A nanobody against ClpS, edit by edit

The starting design is a nanobody modelled against the helices and an adjoining loop of ClpS, the ATP-dependent Clp protease adapter protein, from Chloroflexota.

Target: MPDEELEKLYRVIILNDDVTTFEFVIVSLVVVFQIEQSRAEAIAWETHTRGQAYVATLPLKEAQEKVFRVQYAARQQGYPLEFVIEPEE

Starting nanobody: QVKLEESGGGLVQAGRSLRLSCAASEHLENAYFTGWFRQAPGKERESVAVISSLSGSTSYADSVKGRFTISRDNAKKTLYLQMNSLKPEDTAVYYCAAARSLSPNSDSWGQGTQVTVSS

The two are predicted to dock like this:
């Protein structure tokens, strides 16, 4: 892809599930997405209550790398945690 | 399973205040989040206010920000909702809830307390 297309911005959305703990989600948002603790807690709560929540807007490569890191770690814990990456537009 | 019991609801004139209480059968810290939901007739239940057991951080629905305050007394195993400047649209059954995981199916709920705000 052209470099300009790789810098196009994407929304990262977290999805709820029946297994993943609040602790795992919140630590992942803080450590991998560098989100403040209180905002990470708000995101986790919104995911819980609404089924999904907005996490961040990032360039595609960065979004893919961060989502991969969290989902890989989730699978090591037996969690089916998933994110969706979609164009900002 | 934690048992939750709400109290403090009633009929109140718009602009007035109410304080809801939620007594829990075990320590509130056993759940990551404890909070208040409400359900108005014909509407889905919505989150009103929540407090984190770890950080103590709070989040509020936009419709109640600046008017409602969630708090807790861990020694008394009691969660509170201070509702100021009440509006008719705050009329609902208010529920206390405790959440342990991302799954809403694991939530514990009280039976609810009716709040009715007259104009």
């Amino acid at each position: 892809m052209p470099d300009e297309e790789l810098e196009k911005l994407y929304r990262v959305i977290i999805l709820n599930d029946d297994v993943t703990t609040f602790e795992f989600v919140i630590v992942s948002l803080v450590v991998v997405f560098q989100i403040e603790q209180s905002r990470a807690e708000a995101i986790a709560w919104e995911t819980h209550t609404r089924g999904q929540a907005y996490v961040a807007t990032l360039p595609l490569k960065e979004a893919q790398e961060k989502v991969f890191r969290v989902q890989y770690a989730a699978r090591q814990q037996g969690y089916p945690l998933e994110f969706v990456i979609e164009p900002e537009e | 399973q934690v048992k939750l019991e709400e109290s403090g609801g009633g009929l109140v004139q718009a602009g007035r205040s109410l304080r809801l209480s939620c007594a829990a059968s075990e320590h509130l810290e056993n759940a990551y989040f404890t909070g208040w939901f409400r359900q108005a007739p014909g509407k889905e239940r919505e989150s009103v206010a929540v407090i984190s057991s770890l950080s103590g951080s709070t989040s509020y629905a936009d419709s109640v920000k600046g008017r409602f305050t969630i708090s807790r007394d861990n020694a008394k195993k009691t969660l509170y909702l201070q509702m100021n400047s009440l509006k008719p649209e705050d009329t609902a059954v208010y529920y206390c809830a405790a959440a342990r995981s991302l799954s809403p199916n694991s939530d514990s709920w009280g039976q609810g307390t009716q709040v009715t705000v007259s104009s």

Numbering runs sequentially along each chain, not by an antibody scheme. In the binder's CDR1, Y32 and F33 lie against target F22 and E41, while CDR2 serines hydrogen-bond to E41. Binder F33, F37 and V50 gather around target W45. From CDR3, L102 settles among target N16, T20, F22, V25 and T47.

Every structure and change in binding here is a computational prediction, not a measurement. Each mutant is made from the incumbent, the best design so far, and compared with it. Edited residues are always the binder's, and the partners they touch are the target's.

1. Problem: F33 rests against target F22, E41 and W45, while P104 in CDR3 only grazes N16 and H48. What do F33L and P104L do? Solution: The mutant is predicted to bind far worse. No reliable placement emerges, so contacts cannot explain the result, though leucine may be a poor substitute for a ring between aromatic neighbours.

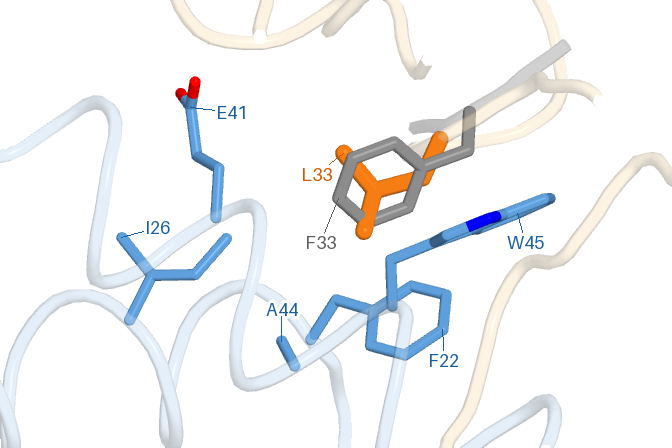
F33L beside target F22, E41 and W45, with the old side chain gray, the new one orange and target residues blue. Throughout, dashed lines are the polar contacts of just the one model drawn; the text follows the consensus of the predictions, so the two can differ.

2. Problem: S52 in CDR2 hydrogen-bonds to target E41, and R100 in CDR3 brushes F22. How do S52V and R100Y fare? Solution: They underperform badly in silico. Y100 remains peripheral, V52 touches E41 without bonding, and binder S57 loses its E41 bond too. A carboxylate probably resents trading hydroxyl partners for hydrocarbon.

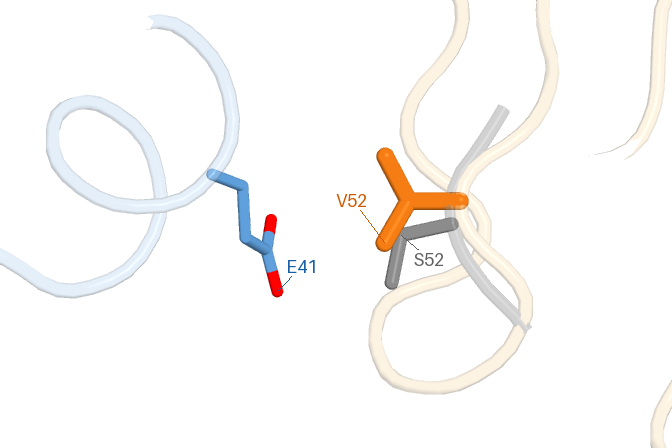
S52V beside target E41.

3. Problem: E29 in CDR1 has no lasting contact, and S101 in CDR3 bonds through its backbone to target H48. What follows from E29S and S101T? Solution: This mutant outperforms the start in silico and becomes the incumbent. T101 lies against D18 and V19, while binder R100 gains a backbone bond to F22 and N105 bonds to D18, although some framework and CDR2 contacts go. Threonine's branch may settle CDR3, but E29S could also contribute.

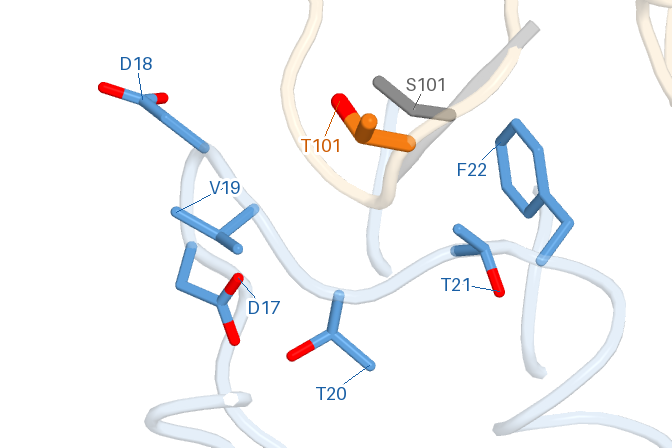
S101T along target residues D17 to F22.

4. Problem: Y32 covers target F22, E23 and I26 and hydrogen-bonds to E41; L54 in CDR2 skims Q37 and E41. What about Y32V with L54D? Solution: Predicted binding is far worse. V32 reaches only F22 and E23, and D54 hardly meets E41. Losing tyrosine's reach and placing an acid near an acid are both plausible costs.

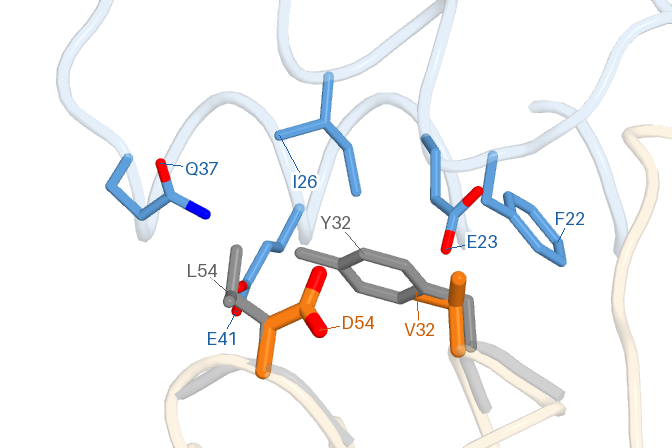
Y32V and L54D with target F22, E23, I26, Q37 and E41.

5. Problem: R100 shares a backbone bond with target F22, and N105, further along CDR3, hydrogen-bonds to D18. What happens with R100N and N105R? Solution: The mutant is predicted to bind better, and both edits carry forward. N100 keeps the backbone bond, R105 forms a salt bridge with D18, and framework contacts with W45 and T49 return. The positive charge seems better placed beside the aspartate.

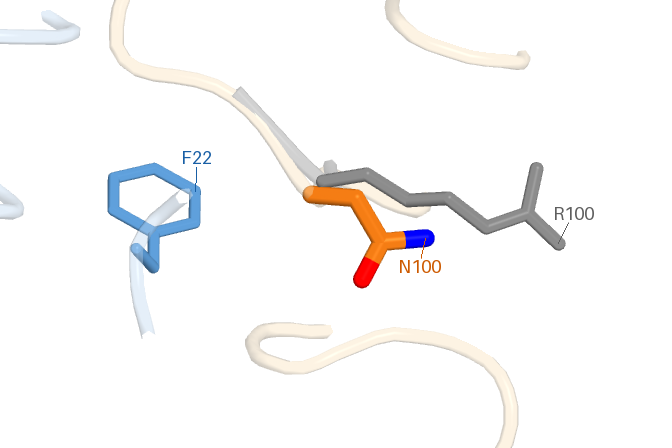
R100N beside target F22.

6. Problem: Y32 spans target F22, E23, I26 and E41, and L102 fills its pocket while bonding backbone to backbone with T20. How do Y32M and L102Y compare? Solution: They underperform the incumbent in silico. M32 lets go of I26 and E41. Y102 reaches further, to L15 and L81, but CDR3's backbone bonds to T20 and F22 disappear, suggesting that the larger ring displaces the loop.

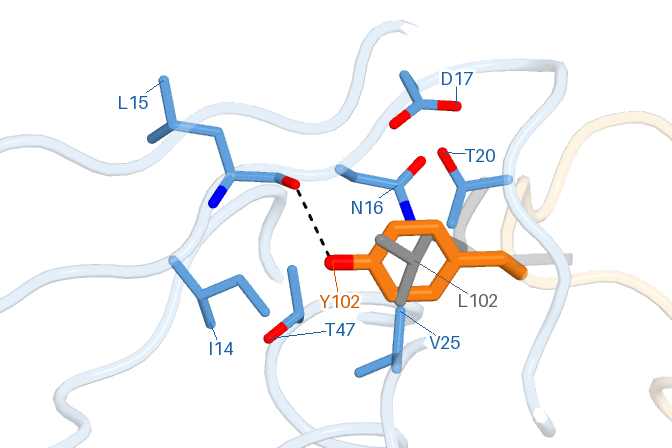
L102Y among target L15, N16, T20, V25 and T47.

7. Problem: F33 now touches target F22, I26, E41 and W45, and A99 in CDR3 meets F22 and H48. What comes of F33M and A99S? Solution: The pair is predicted to bind far worse. S99 adds a hydrogen bond to H48, but M33 misses I26, and binder Y32 loses I26 and E41. The F33 ring may help brace its neighbour.

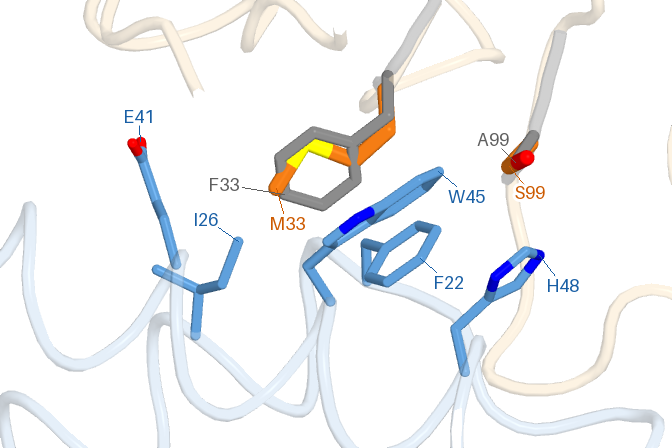
F33M and A99S with target F22, I26, E41, W45 and H48.

8. Problem: L54 scarcely reaches target Q37 and E41, and P104 leans on H48. What do L54S and P104Q bring? Solution: The mutant outperforms in silico and is the new incumbent. S54 hydrogen-bonds to Q37, while Q104 stays against H48 and bonds to its backbone. Binder T101 gains a backbone bond to H48 as A99 loses touch with it. Polar side chains appear to suit these edges.

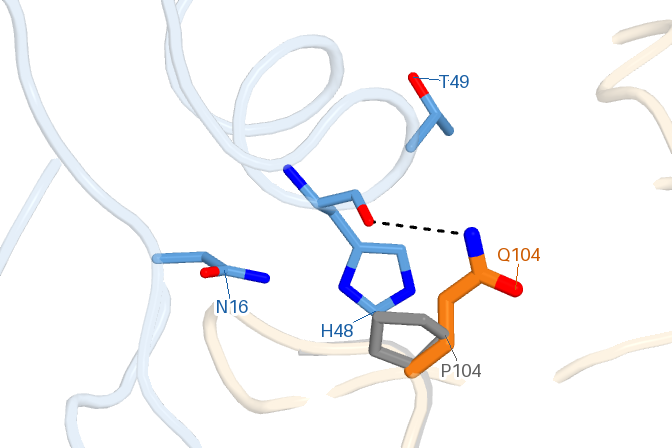
P104Q near target N16, H48 and T49.

9. Problem: A99 sits against target F22, and Q104 bonds to the H48 backbone. Where do A99N and Q104R lead? Solution: Binding is predicted to be far worse. N99 adds contact with W45, but R104 lacks the H48 bond, binder S54 loses Q37, and T101 leaves V19 and T20. A larger polar group at 99 may crowd an aromatic patch.

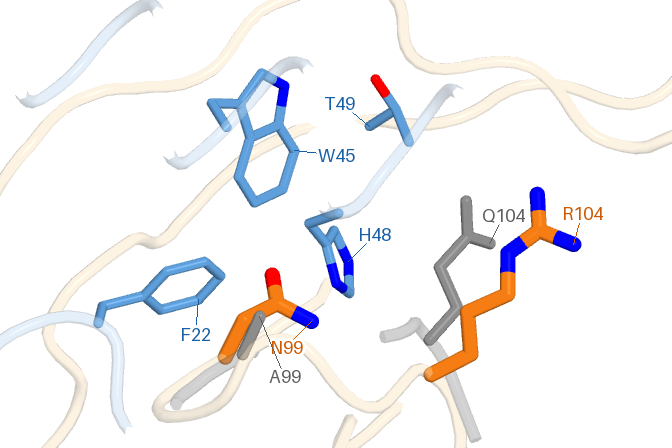
A99N and Q104R with target F22, W45, H48 and T49.

10. Problem: Y32 hydrogen-bonds to target E41 and touches E23, while S54 bonds to Q37. How does the target receive Y32R and S54T? Solution: The mutant underperforms in silico. R32 makes salt bridges with E23 and E41 but gives up I26, and T54 loses the Q37 bond. Charge pairing apparently does not repay those losses.

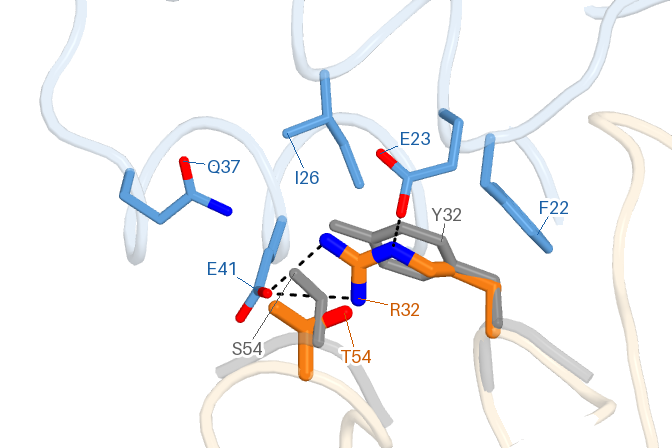
Y32R and S54T with target F22, E23, I26, Q37 and E41.

11. Problem: N100 and the pocket residue L102 bond to the backbones of target F22 and T20, respectively. What is the effect of N100T and L102W? Solution: This mutant is predicted to bind worse. W102 extends to I14 and A44 and bonds to N16 and D17, yet both original backbone bonds vanish. As with tyrosine, extra bulk may push the loop out of register.

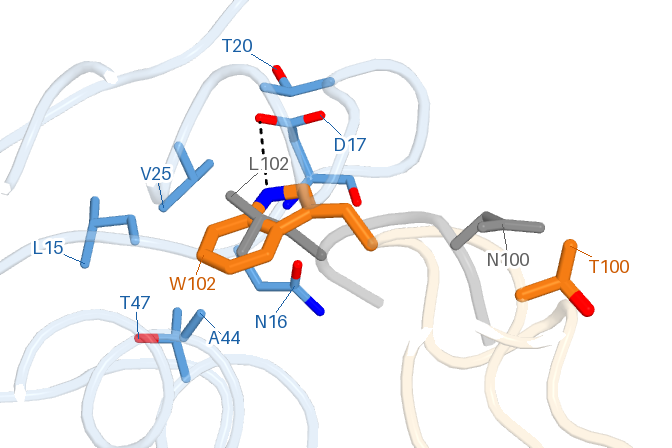
L102W and N100T with target N16, D17, T20, V25, A44 and T47.

12. Problem: Y32 lies across target F22, E23, I26 and E41, while S57 in CDR2 now just brushes S38 and E41. What of Y32I with S57T? Solution: They underperform by a wide margin in silico. I32 retains only F22, and T57 stays marginal. The likelier cause is position 32, where isoleucine supplies neither a flat ring nor a hydroxyl.

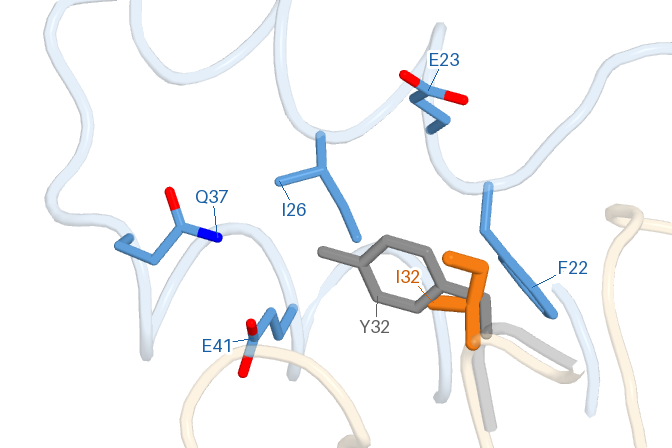
Y32I facing target F22, E23, I26 and E41.

13. Problem: V50 in CDR2 touches target W45, and S103 in CDR3 bonds to D18 and the D17 backbone. Do V50T and S103N matter? Solution: Yes, predicted binding is worse. Both new residues keep those contacts, so the cause is unclear. A hydroxyl against W45 may be unwelcome, and binder T101 and R105 lose some packing on the target loop.

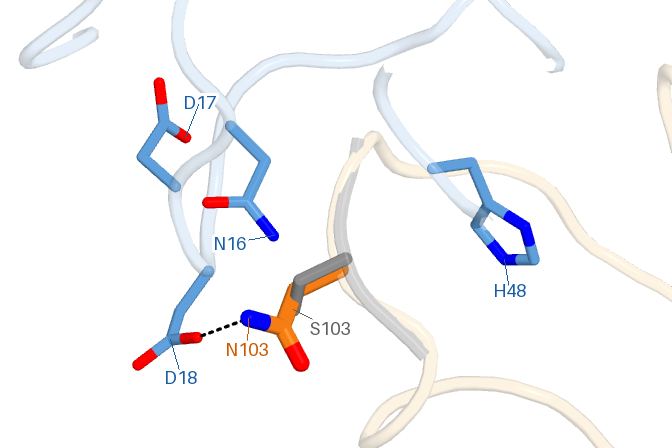
S103N near target N16, D17, D18 and H48.

14. Problem: Y32 offers its hydroxyl to target E41, and S57 hardly engages S38 or E41. What changes with Y32W and S57R? Solution: The mutant underperforms in silico. W32 keeps F22, E23 and I26 but loses E41; R57 leans on S38, and binder S54 releases Q37. An aromatic ring alone seems to do only part of tyrosine's job.

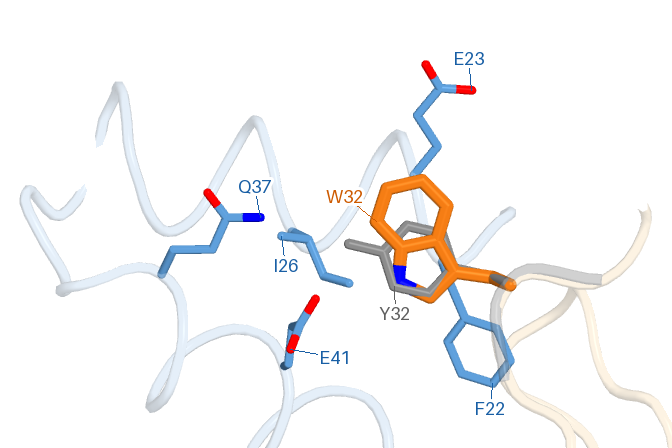
Y32W facing target F22, E23, I26 and E41.

15. Problem: L102 occupies the pocket by target V25 and T47, and S103 holds D17 and D18. What results from L102N and S103Q? Solution: The design is predicted to bind far worse. Neither new residue keeps a stable contact, the nanobody shifts, and binder N100 loses its bond to F22. This stretch of CDR3 probably anchors the whole arrangement.

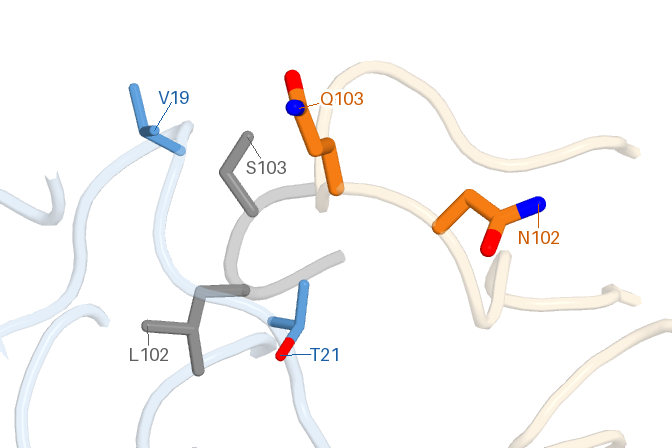
L102N and S103Q near target V19 and T21, with the old binder laid onto the new pose.

16. Problem: Y32 and A99 both touch target F22, with Y32 also reaching E23, I26 and E41. How do Y32V and A99L perform? Solution: They underperform severely in silico. With no trustworthy placement, there are no contacts to interpret. Earlier mutants that shrink 32 or enlarge 99 also fall far behind, so either edit could be responsible.

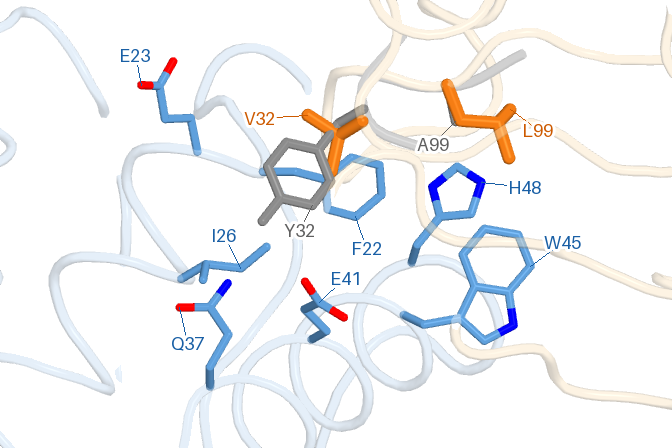
Y32V and A99L with target F22, I26, E41, W45 and H48.

17. Problem: Y32 and S52 each hydrogen-bond to target E41. What do Y32F and S52Y make of that arrangement? Solution: The mutant is predicted to bind far worse. F32 touches only F22 and E23, and Y52 lies against E41 without bonding. The glutamate likely needs hydroxyls in particular places, which a long tyrosine at 52 cannot provide.

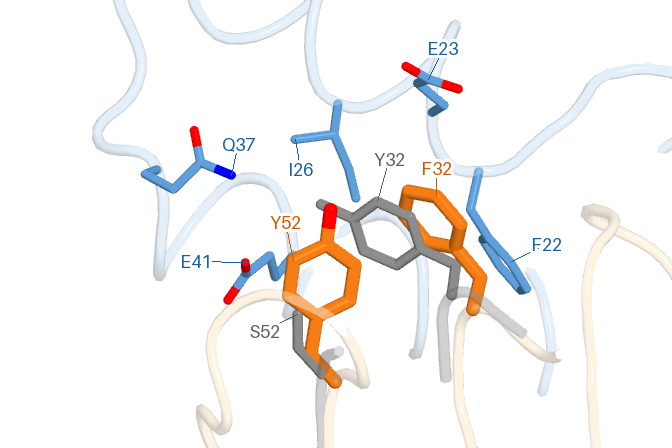
Y32F and S52Y with target F22, E23, I26, Q37 and E41.

18. Problem: S54 bonds to target Q37, and L102 nestles against F22, V25 and T47. What should we expect from S54A and L102D? Solution: The pair underperforms in silico. A54 loses the Q37 bond, and D102 leaves the pocket, merely grazing T21. Burying a charge among largely nonpolar walls is probably too costly.

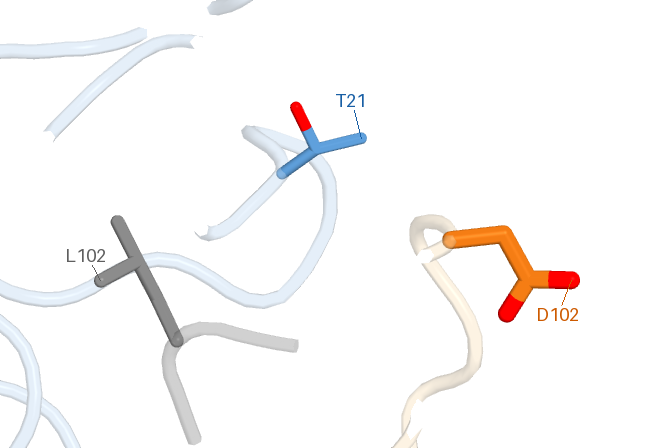
L102D near target T21, with the old binder laid onto the new pose.

19. Problem: F33 and V50 both meet target W45, and F33 also touches F22 and E41. How do F33V and V50R turn out? Solution: Predicted binding is far worse. Both still touch W45, and R50 reaches E41 without a salt bridge, while V33 and binder Y32 lose E41. Again, removing the F33 ring may unsettle Y32, though arginine could also intrude.

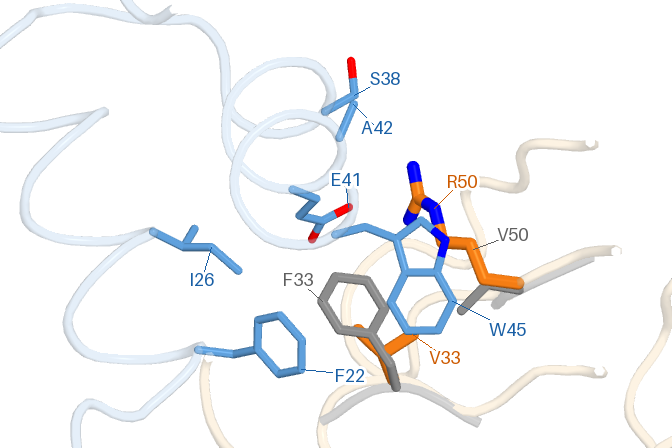
F33V and V50R with target F22, I26, E41 and W45.

The best design overall is mutant 8, which carries E29S, L54S, R100N, S101T, P104Q and N105R. It is predicted to bind far better than the start, and its interface is modelled with confidence.

Final nanobody: QVKLEESGGGLVQAGRSLRLSCAASEHLSNAYFTGWFRQAPGKERESVAVISSSSGSTSYADSVKGRFTISRDNAKKTLYLQMNSLKPEDTAVYYCAAANTLSQRSDSWGQGTQVTVSS

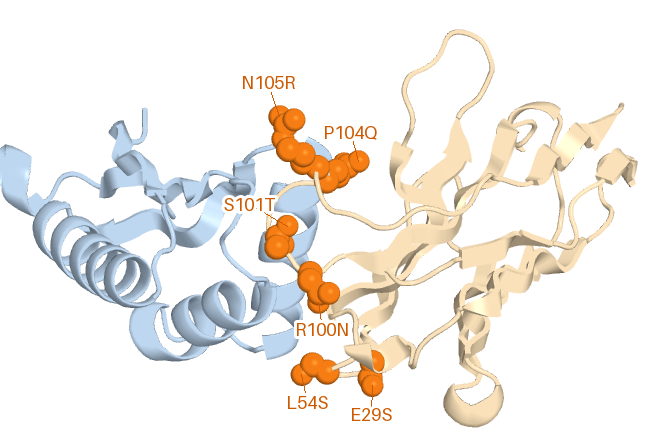
The final complex, with the target pale blue, the binder pale orange and side chains that differ from the start as orange spheres.

What, then, does this target want? Because the edits come in pairs, preferences at single positions are inferences. On the helical face, the predictions favor tyrosine at binder position 32, with its ring on target F22 and I26 and its hydroxyl on E41. They favor phenylalanine at 33, valine at 50 against target W45, and small hydroxyl side chains at 52 and 55 for E41 and at 54 for Q37.

In CDR3, they favor a small alanine at 99 and a leucine at 102, which fills the pocket while leaving positions 100, 102 and 103 bonded to the target's backbone. Around that anchor, the favored set is threonine at 101 against target V19 and T20, serine at 103 and arginine at 105 for D18, and glutamine at 104 for H48.

The predictions disfavor stripping target E41 of its hydroxyl partners, replacing the binder's rings at 32 and 33, enlarging 99, and making 102 polar, charged or bulky. New contacts tend not to pay when they displace established hydrogen bonds.